# Designing an antibody Fv against sulfiredoxin

The target was sulfiredoxin from Panarthropoda: MLKTSRLIYLSRRMTSIHAGNITEVHEMPFSEIIRPFKPELDEKKVKSLMKTLSDPETADQVPPIDVLWITGREGGNYYYSFGGCHRYTAHQRLKSEFVKVKLVKSTVQDLRCYLGSSTPDLK

The starting Fv, with its heavy (H:) and light (L:) chains each numbered sequentially, was: VH: EVQLVESGGGLVKPGGSLKLSCAASGFTLSDFDMSWVRQSPEKRLEWVATIGNNNGWTYYPDSVKGRFTISRDNAKNTLYLQMSSLRSDDTAIYYCTREYSPKNPKGYWGQGTILTVSS VL: DIVVTQSPKFMSTSAGDRVSITCKARQDILKFLNWYQQKPGQSPKLLIYRANKRQTGVPDRFTGSGSGTDFTLTISSVQSEDVADYFCQQEFTDYLTFGAGTKLELK

Predicted complex (target, then binder):
């Protein structure tokens, strides 16, 4: 099924993204981001990002992290991240309170492309 | 009042297993990175496990990887360390620790629980 | 693993003296170095985090400094209650490592 493939699903998401002005950059609490998959990291990249983020003159050069914004069946808000593992890890080690994100309004079905049968019942 | 209380230590034979508990109070356990750190009889400190805040990622040094498992029960606000294939050099005081945060820059350590691995 | 090396291992000093304990990392760890104090019979207690920030309740005589690979804990006027073991610890990676410790004694 074309919609069950992660690659095919992502390439066909253009219609589902358009409804929310596609992307908006926000600052959100880092603690609200749910990141299910432990990354494999290049520590040199993480260190470079930590230095860039720590300097106010260069911090804005780091692109926002893509975050899937999902509304649950009872109106709860859930924020999932799957890309940007080095940026995420840099913020985690810096213990950032807030992080620059690009919110993509998404659905539980979108989430199932990543989590499969492990997708929780989001309320 | 933040408190961390370890329990479950004791005497175990080599090759044995034991599960340590750390009861947390005064804060929500899953909001913080939580770790186990041990101190040998020679007073050397060695980190042995971490479980990440909301992401739940676990990390171990090579010395215990595959033998130790950190976990938590959020409903009981309790951290665990499951240990197996125990060796004499696992003998130590085991401390439960909470990482500092920007909002609350206090780091907390429990009083520790003693594991002795001996024939 | 990022090895951190403390010196000295032992220090004997007089009350009121200024003392310094050094921690060297094998690689650049920015400012991600913590200092712990362990008094006899007690668990370790965080003194300094992020190289130079004092934990709540830590007296002003404790100062952390340094970045990169070289870090120092300084006690500006040693008090009798400062007799303890001191440990540095890096948290630059997810694989934490501690120094071997420094025992501070009074003459």
């Amino acid at each position: 099924m074309l919609k069950t493939s992660r690659l095919i699903y992502l390439s066909r998401r253009m219609t589902s993204i358009h409804a929310g002005n596609i992307t908006e950059v926000h600052e959100m609490p880092f603690s609200e981001i749910i990141r299910p998959f432990k990354p494999e990291l290049d520590e040199k990249k993480v260190k470079s990002l930590m230095k860039t983020l720590s300097d106010p003159e260069t911090a804005d050069q780091v692109p926002p992290i893509d975050v899937l914004w999902i509304t649950g069946r009872e109106g709860g808000n859930y924020y999932y991240s799957f890309g940007g593992c080095h940026r995420y890890t840099a913020h985690q080690r810096l213990k950032s309170e807030f992080v620059k994100v690009k919110l993509v309004k998404s659905t539980v079905q979108d989430l199932r492309c990543y989590l499969g049968s492990s997708t929780p019942d989001l309320k | 009042e933040v408190q961390l209380v370890e329990s479950g230590g004791g005497l175990v034979k080599p090759g044995g297993s034991l599960k340590l508990s750390c009861a947390a109070s005064g804060f929500t356990l899953s909001d913080f990175d939580m770790s186990w750190v041990r101190q040998s009889p020679e007073k050397r400190l060695e980190w042995v496990a971490t479980i990440g805040n909301n992401n739940g990622w676990t990390y171990y040094p090579d010395s215990v990887k595959g033998r130790f498992t950190i976990s938590r029960d959020n409903a009981k606000n309790t951290l665990y360390l499951q240990m197996s294939s125990l060796r004499s050099d696992d003998t130590a005081i085991y401390y439960c620790t909470r990482e500092y945060s920007p909002k609350n820059p206090k780091g907390y350590w429990g009083q520790g629980t003693i594991l002795t691995v001996s024939s | 693993d990022i090895v951190v090396t403390q010196s000295p291992k032992f220090m004997s000093t007089s009350a009121g003296d200024r003392v310094s304990i050094t921690c060297k990392a094998r690689q650049d760890i920015l400012k991600f170095l913590n200092w712990y104090q362990q008094k006899p019979g007690q668990s370790p207690k965080l003194l300094i985090y992020r190289a130079n920030k004092r934990q709540t309740g830590v007296p002003d005589r404790f100062t952390g400094s340094g970045s990169g690979t070289d870090f120092t804990l300084t006690i500006s006027s040693v008090q009798s209650e400062d007799v303890a073991d001191y440990f540095c610890q890096q948290e630059f990676t997810d694989y934490l490592t501690f120094g071997a410790g420094t025992k501070l004694e009074l003459k």

Every structure and outcome here is a prediction, and none rests on a binding measurement.

## The light-chain loops and CDR-H3

Round 1 tried L:K53N in CDR-L2, and predicted binding was essentially unchanged. Neither lysine nor asparagine made steady contact with the target, which probably made the charge dispensable. Elsewhere, L:Glu91 gained a salt bridge to the target's Lys95, H:Tyr100 stopped packing on that lysine, and L:Asp28 lost a backbone hydrogen bond to the target's Lys47. The starting design remained the incumbent.

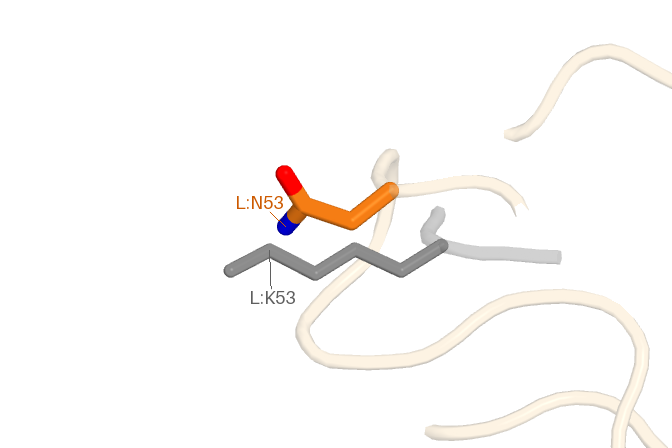
The site of L:K53N, with the old side chain in gray and the new one in orange; target residues, blue in these close-ups, are too distant to appear here. In every panel, a dashed line is a polar contact in that particular model; only those that persist from model to model count as bonds in the text.

In round 2, H:P102E in CDR-H3 was predicted to impair binding severely. The proline had packed against the target's Lys95, but the glutamate variant could not be placed on the target with confidence. An acid beside a lysine might look attractive, yet the target's Glu97 also lay nearby. Repulsion from that residue, or the cost of partly burying a charge, may have outweighed any attraction. The swap was dropped.

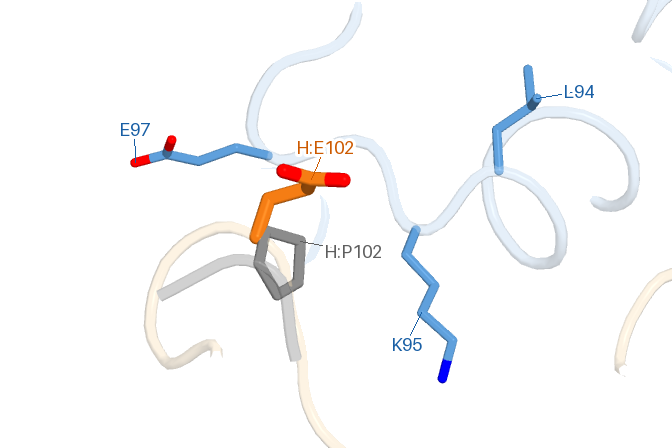
H:P102E beside the target's Leu94, Lys95 and Glu97.

Round 3 combined L:L30E in CDR-L1 with L:F92M in CDR-L3, and the pair underperformed badly in silico. L:Leu30 had rested on the target's Met50 and Lys51, while L:Phe92 had packed on Lys47 and Met50 and made a backbone hydrogen bond to Arg93. The variant had no reliable binding pose. Adding a charge and removing an aromatic ring could each have spoiled the greasy cover over Met50, but neither swap was tested alone. Both were discarded.

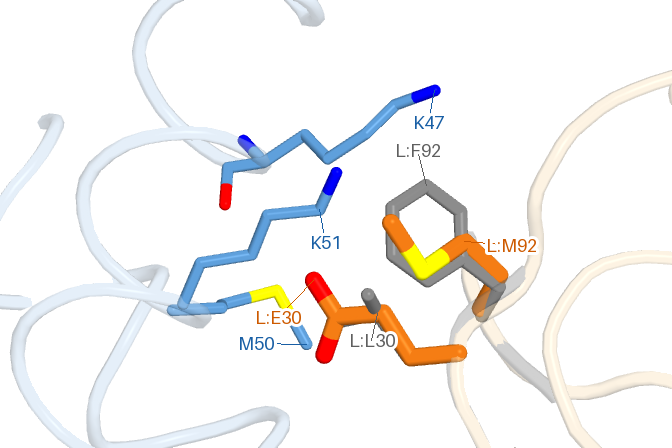
L:L30E and L:F92M laid onto the earlier design's pose, with the target's Lys47, Met50 and Lys51.

Round 4 paired H:P102M with L:N52S, and predicted binding was stronger. Methionine packed on the target's Lys95 as proline had, while position 52 of CDR-L2 had no steady contact before or after. L:Asp28 lost its backbone hydrogen bond to the target's Lys47. A flexible, uncharged side chain may suit the hydrocarbon stem of Lys95, but the contacts did not explain the gain, and it could not be assigned to either swap. The double variant became the incumbent.

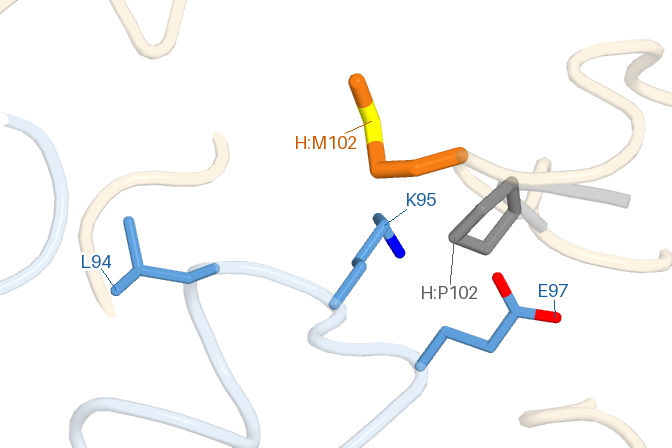
H:P102M with the target's Leu94, Lys95 and Glu97.

## The heavy-chain loops

For round 5, the swap was H:Y59D in CDR-H2, and the predicted effect was strongly negative. The tyrosine had packed against the target's Lys38; with aspartate, the model found no convincing placement. A lysine offers a long nonpolar stretch as well as a charged tip, and a short carboxylate probably could not replace a broad ring lying against it. Tyrosine stayed.

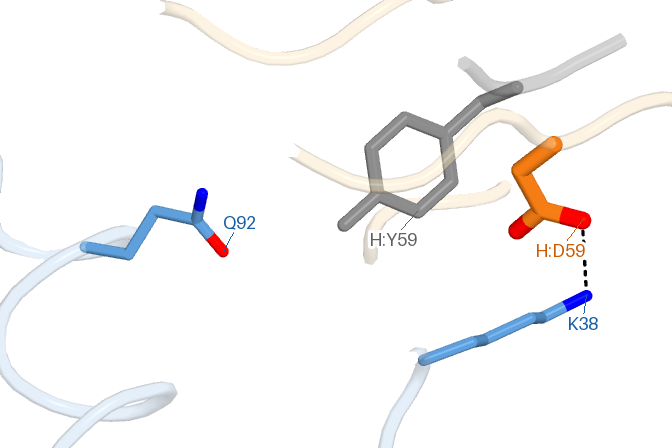
H:Y59D near the target's Lys38 and Gln92.

Round 6 introduced H:K103L in CDR-H3, which was predicted to destabilize the complex substantially. The lysine had only grazed the target's Glu97, yet the leucine variant's position on the target was uncertain. So faint a contact hardly explained the result. The positive charge may have complemented Glu97, or the loop may have needed a polar residue at this exposed-looking position. The swap was rejected.

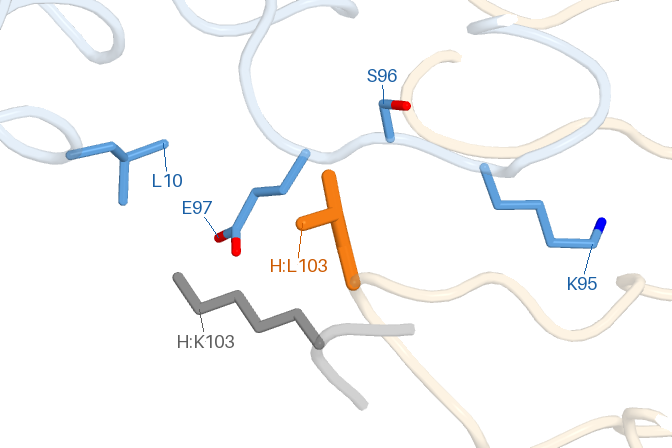
H:K103L superimposed on the earlier design's pose, with the target's Leu10, Lys95, Ser96 and Glu97.

H:N54F, in round 7, left predicted binding about where it was. This CDR-H2 asparagine had hydrogen-bonded to the backbone of the target's Ser31, whereas phenylalanine packed on Phe30 and Ser31. A polar contact had apparently been exchanged for a nonpolar one of similar value, and the incumbent kept its asparagine.

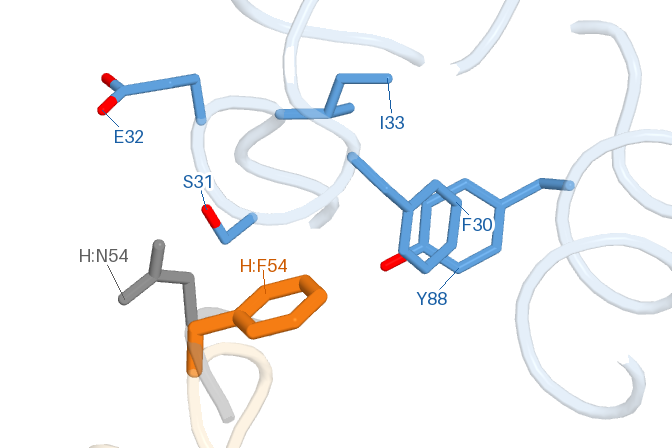
H:N54F alongside the target's Phe30, Ser31, Glu32, Ile33 and Tyr88.

## Around the target's Gln92, Leu94 and Lys95

Round 8 tested L:F32M in CDR-L1, and it outperformed the incumbent in silico by a wide margin. Phenylalanine had packed on the target's Met50 and Leu94, while methionine touched only Leu94. Meanwhile, L:Leu30 picked up packing on Met50, a contact also seen in the starting design. H:Tyr59 gained a hydrogen bond to the target's Gln92, and L:Asp28 lost a salt bridge to Lys47.

Methionine is as much at home against a leucine as phenylalanine is, but it is slimmer and can bend. That may have let both chains settle more closely onto the target, even though the residue itself touched less. The swap was carried forward.

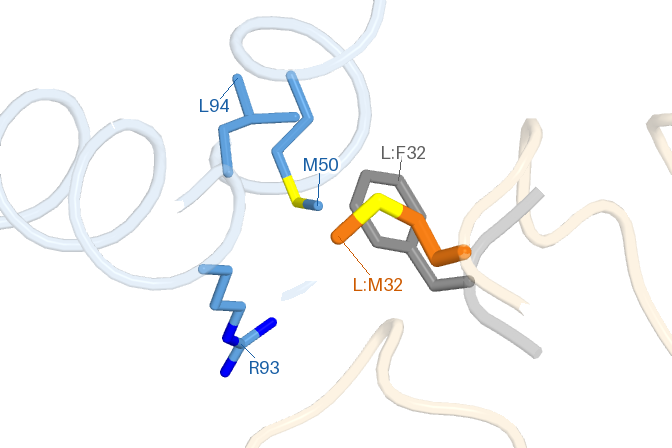
L:F32M with the target's Met50, Arg93 and Leu94.

With H:Y100S in round 9, predicted binding was much weaker. This CDR-H3 tyrosine had packed on the target's Lys95 and made a backbone hydrogen bond to it, but serine hardly reached the lysine. H:Asn55 and H:Tyr59 also lost their hydrogen bonds to the target's Gln92, and L:Asp28 traded a salt bridge with Lys51 for one with Lys47. Those distant changes suggested that the ring helped position the whole Fv. Serine was not adopted.

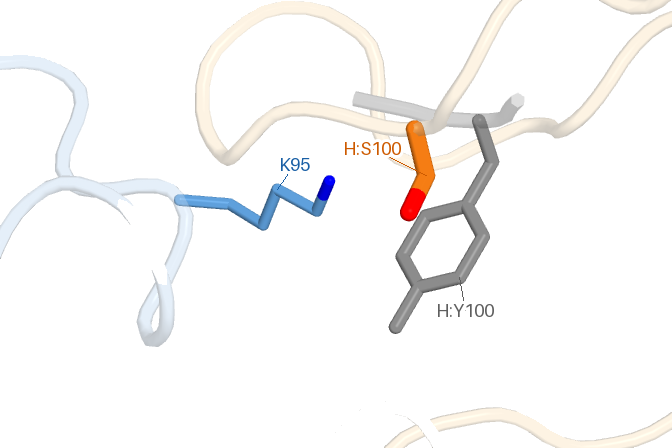
H:Y100S next to the target's Lys95.

Round 10 brought H:G52I in CDR-H2, which was predicted to improve binding. Glycine had made no steady contact, whereas isoleucine packed against the target's Gln92. The branched side chain probably filled unused space beside a residue already engaged by hydrogen bonds. The gain came despite the loss of salt bridges from H:Glu99 to the target's Lys95 and from L:Asp28 to Lys51. This variant took over as the incumbent.

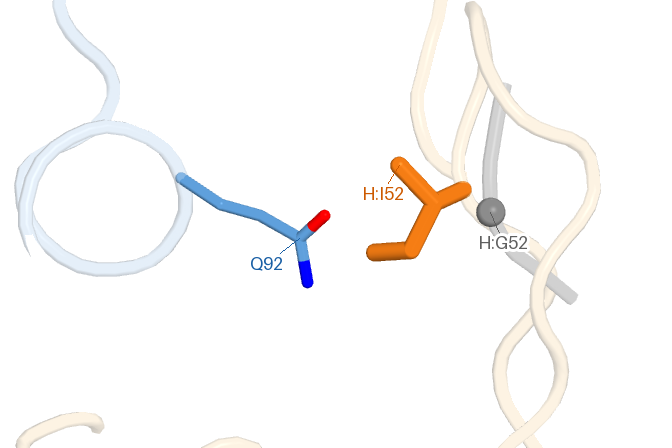
H:G52I beside the target's Gln92.

## CDR-L3, CDR-H3 and the first loops

In round 11, L:L96K in CDR-L3 had no appreciable predicted effect. Neither leucine nor lysine engaged the target steadily, so the added charge had no evident partner there. Nearby L:Asp94 lost its hydrogen bond to the target's Gln92, apparently at little cost. The incumbent stood.

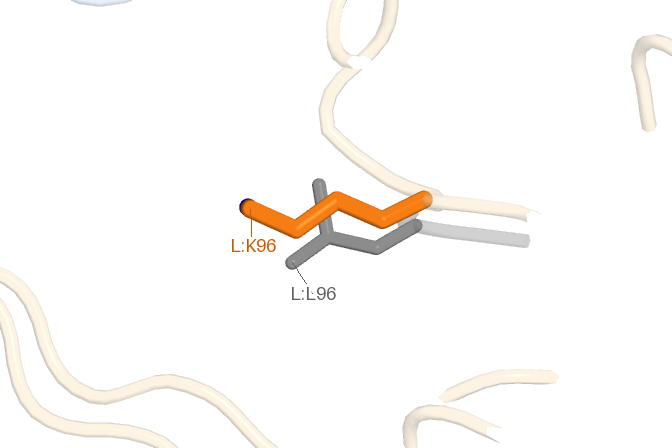
The site of L:L96K, with no target residue close enough to draw.

Round 12 joined H:Y100K to L:D28A, a combination predicted to impair binding heavily. Lysine at heavy position 100 barely met the target's Lys95, losing the tyrosine's packing and backbone hydrogen bond. In CDR-L1, the aspartate had only brushed the target's Lys47, and alanine made no steady contact. L:Arg50 also stopped packing on the target's Leu94, and L:Asp94 lost its hydrogen bond to Gln92. Losing the ring and bringing like charges together was a plausible cause, given round 9, though the alanine's share remained unknown. Neither swap was kept.

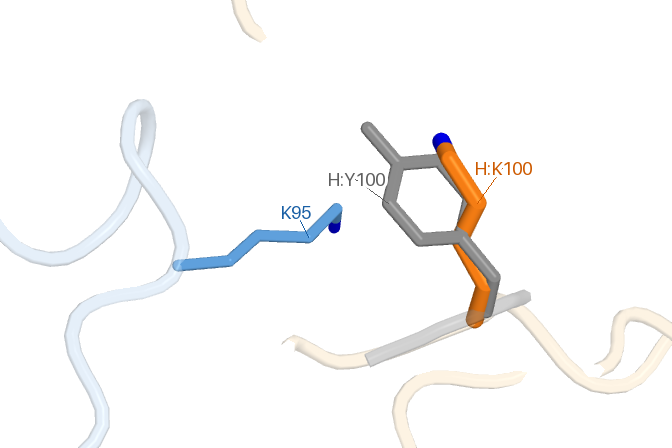
H:Y100K with the target's Lys95.

Predicted binding held level in round 13, which tried H:L29I in CDR-H1. Neither residue had a steady contact with the target. Exchanging one hydrophobic isomer for another presumably left the loop much as it was, and leucine was retained.

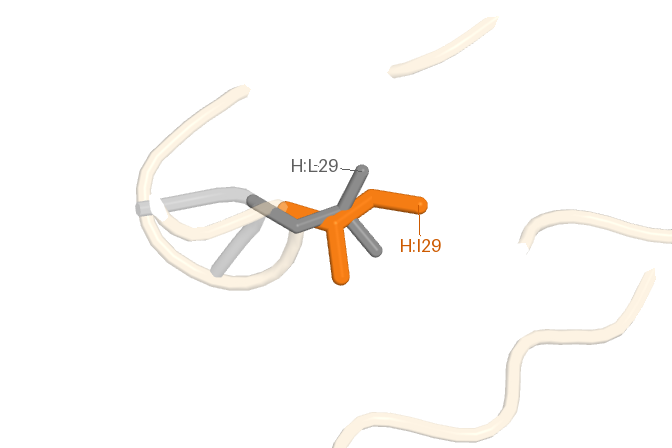
The site of H:L29I, where no target residue is near enough to be shown.

Round 14 made the swap H:N104D in CDR-H3, and the variant performed much like the incumbent in silico. Asparagine and aspartate are similar in shape, and neither engaged the target steadily. The acid was tolerated here, unlike at heavy position 102, probably because it lay outside the contact surface. It was not carried forward.

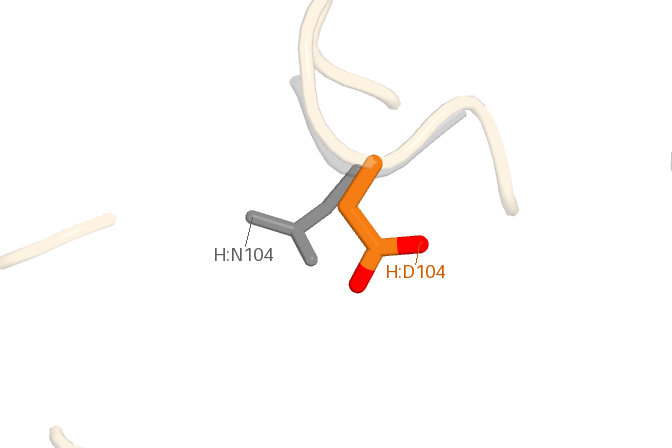
The site of H:N104D, with no target residue within drawing range.

Round 15 combined H:Y100S with L:T93I, and the predicted effect was sharply negative. This time serine preserved the backbone hydrogen bond to the target's Lys95, but the packing was again absent. The CDR-L3 swap replaced a glancing contact with the target's Arg93 by an equally faint one with Lys47.

Salt bridges formed from H:Glu99 and L:Glu91 to the target's Lys95, and from L:Asp28 to Lys51. However, H:Met102 came away from Lys95, H:Asn54 stopped packing on Ser31, and H:Asn55 lost its hydrogen bond to Gln92. Serine alone had already been costly in round 9, and neither the isoleucine nor the new ion pairs rescued it. Both swaps were set aside.

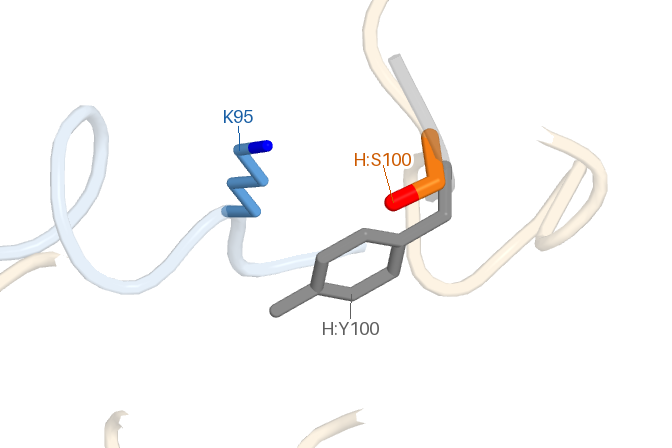
H:Y100S and the target's Lys95.

## CDR-H2 and the target's Tyr88 and Gln92

In round 16, H:I52G together with H:N55Q was predicted to destabilize the complex greatly. Reverting to glycine removed the packing on the target's Gln92. H:Asn55 had hydrogen-bonded to the target's Tyr88 and Gln92; the longer glutamine kept Tyr88 and packed on Arg35, but let go of Gln92. H:Tyr59 and L:Asp94 lost their hydrogen bonds to Gln92 too, and H:Met102 left Glu97.

Salt bridges from H:Glu99 to the target's Lys95 and from L:Asp28 to Lys47 did not compensate, nor did new packing of L:Met32 on Met50. The unravelling around Gln92 was the likeliest explanation, although the two swaps' shares could not be separated. The incumbent was kept.

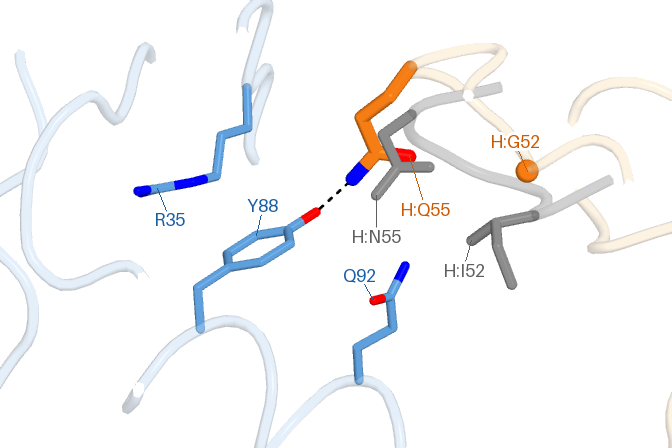
H:I52G and H:N55Q with the target's Arg35, Tyr88 and Gln92.

## The resulting interface

The best design was the round 10 variant, carrying H:G52I, H:P102M, L:F32M and L:N52S. Its predicted binding was much stronger than that of the start, and its interface was modelled with confidence.

Its sequence was: VH: EVQLVESGGGLVKPGGSLKLSCAASGFTLSDFDMSWVRQSPEKRLEWVATIINNNGWTYYPDSVKGRFTISRDNAKNTLYLQMSSLRSDDTAIYYCTREYSMKNPKGYWGQGTILTVSS VL: DIVVTQSPKFMSTSAGDRVSITCKARQDILKMLNWYQQKPGQSPKLLIYRASKRQTGVPDRFTGSGSGTDFTLTISSVQSEDVADYFCQQEFTDYLTFGAGTKLELK

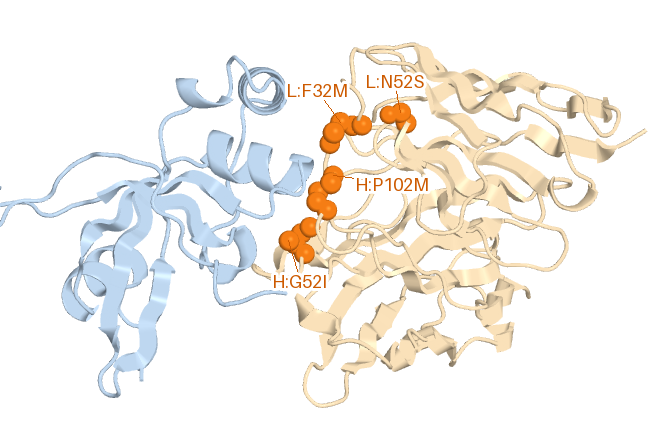
The whole final complex, with the target in pale blue, the binder in pale orange and the side chains that differ from the start as orange spheres.

## What sulfiredoxin wants from a binder

Around the target's Gln92, the predictions favored nonpolar bulk from H:Ile52 amid hydrogen bonds from H:Asn55, H:Tyr59 and L:Asp94, which also paired with Arg93. The neighboring target loop was covered by aromatics: H:Tyr59 lay on Lys38, and H:Trp57, never varied, spanned Arg35, Phe37, Lys38 and Pro39 as well as Tyr88.

At the target's Lys95 and Glu97, they favored tyrosine at heavy position 100, an uncharged residue such as methionine at 102, and lysine at 103. Over the target's Met50 and Leu94, the preferred surface was hydrophobic, with L:Leu30 and L:Phe92 on the former and a pliable L:Met32 on the latter.

The predictions argued against replacing the tyrosines with small or charged residues, and against adding acids at packing positions just because a target lysine was near. Salt bridges to those lysines came and went without tracking the outcome, and single swaps away from the contact surface changed little. The favored binder packed snugly against the lysine stems and hydrophobic residues while keeping its hold on Gln92.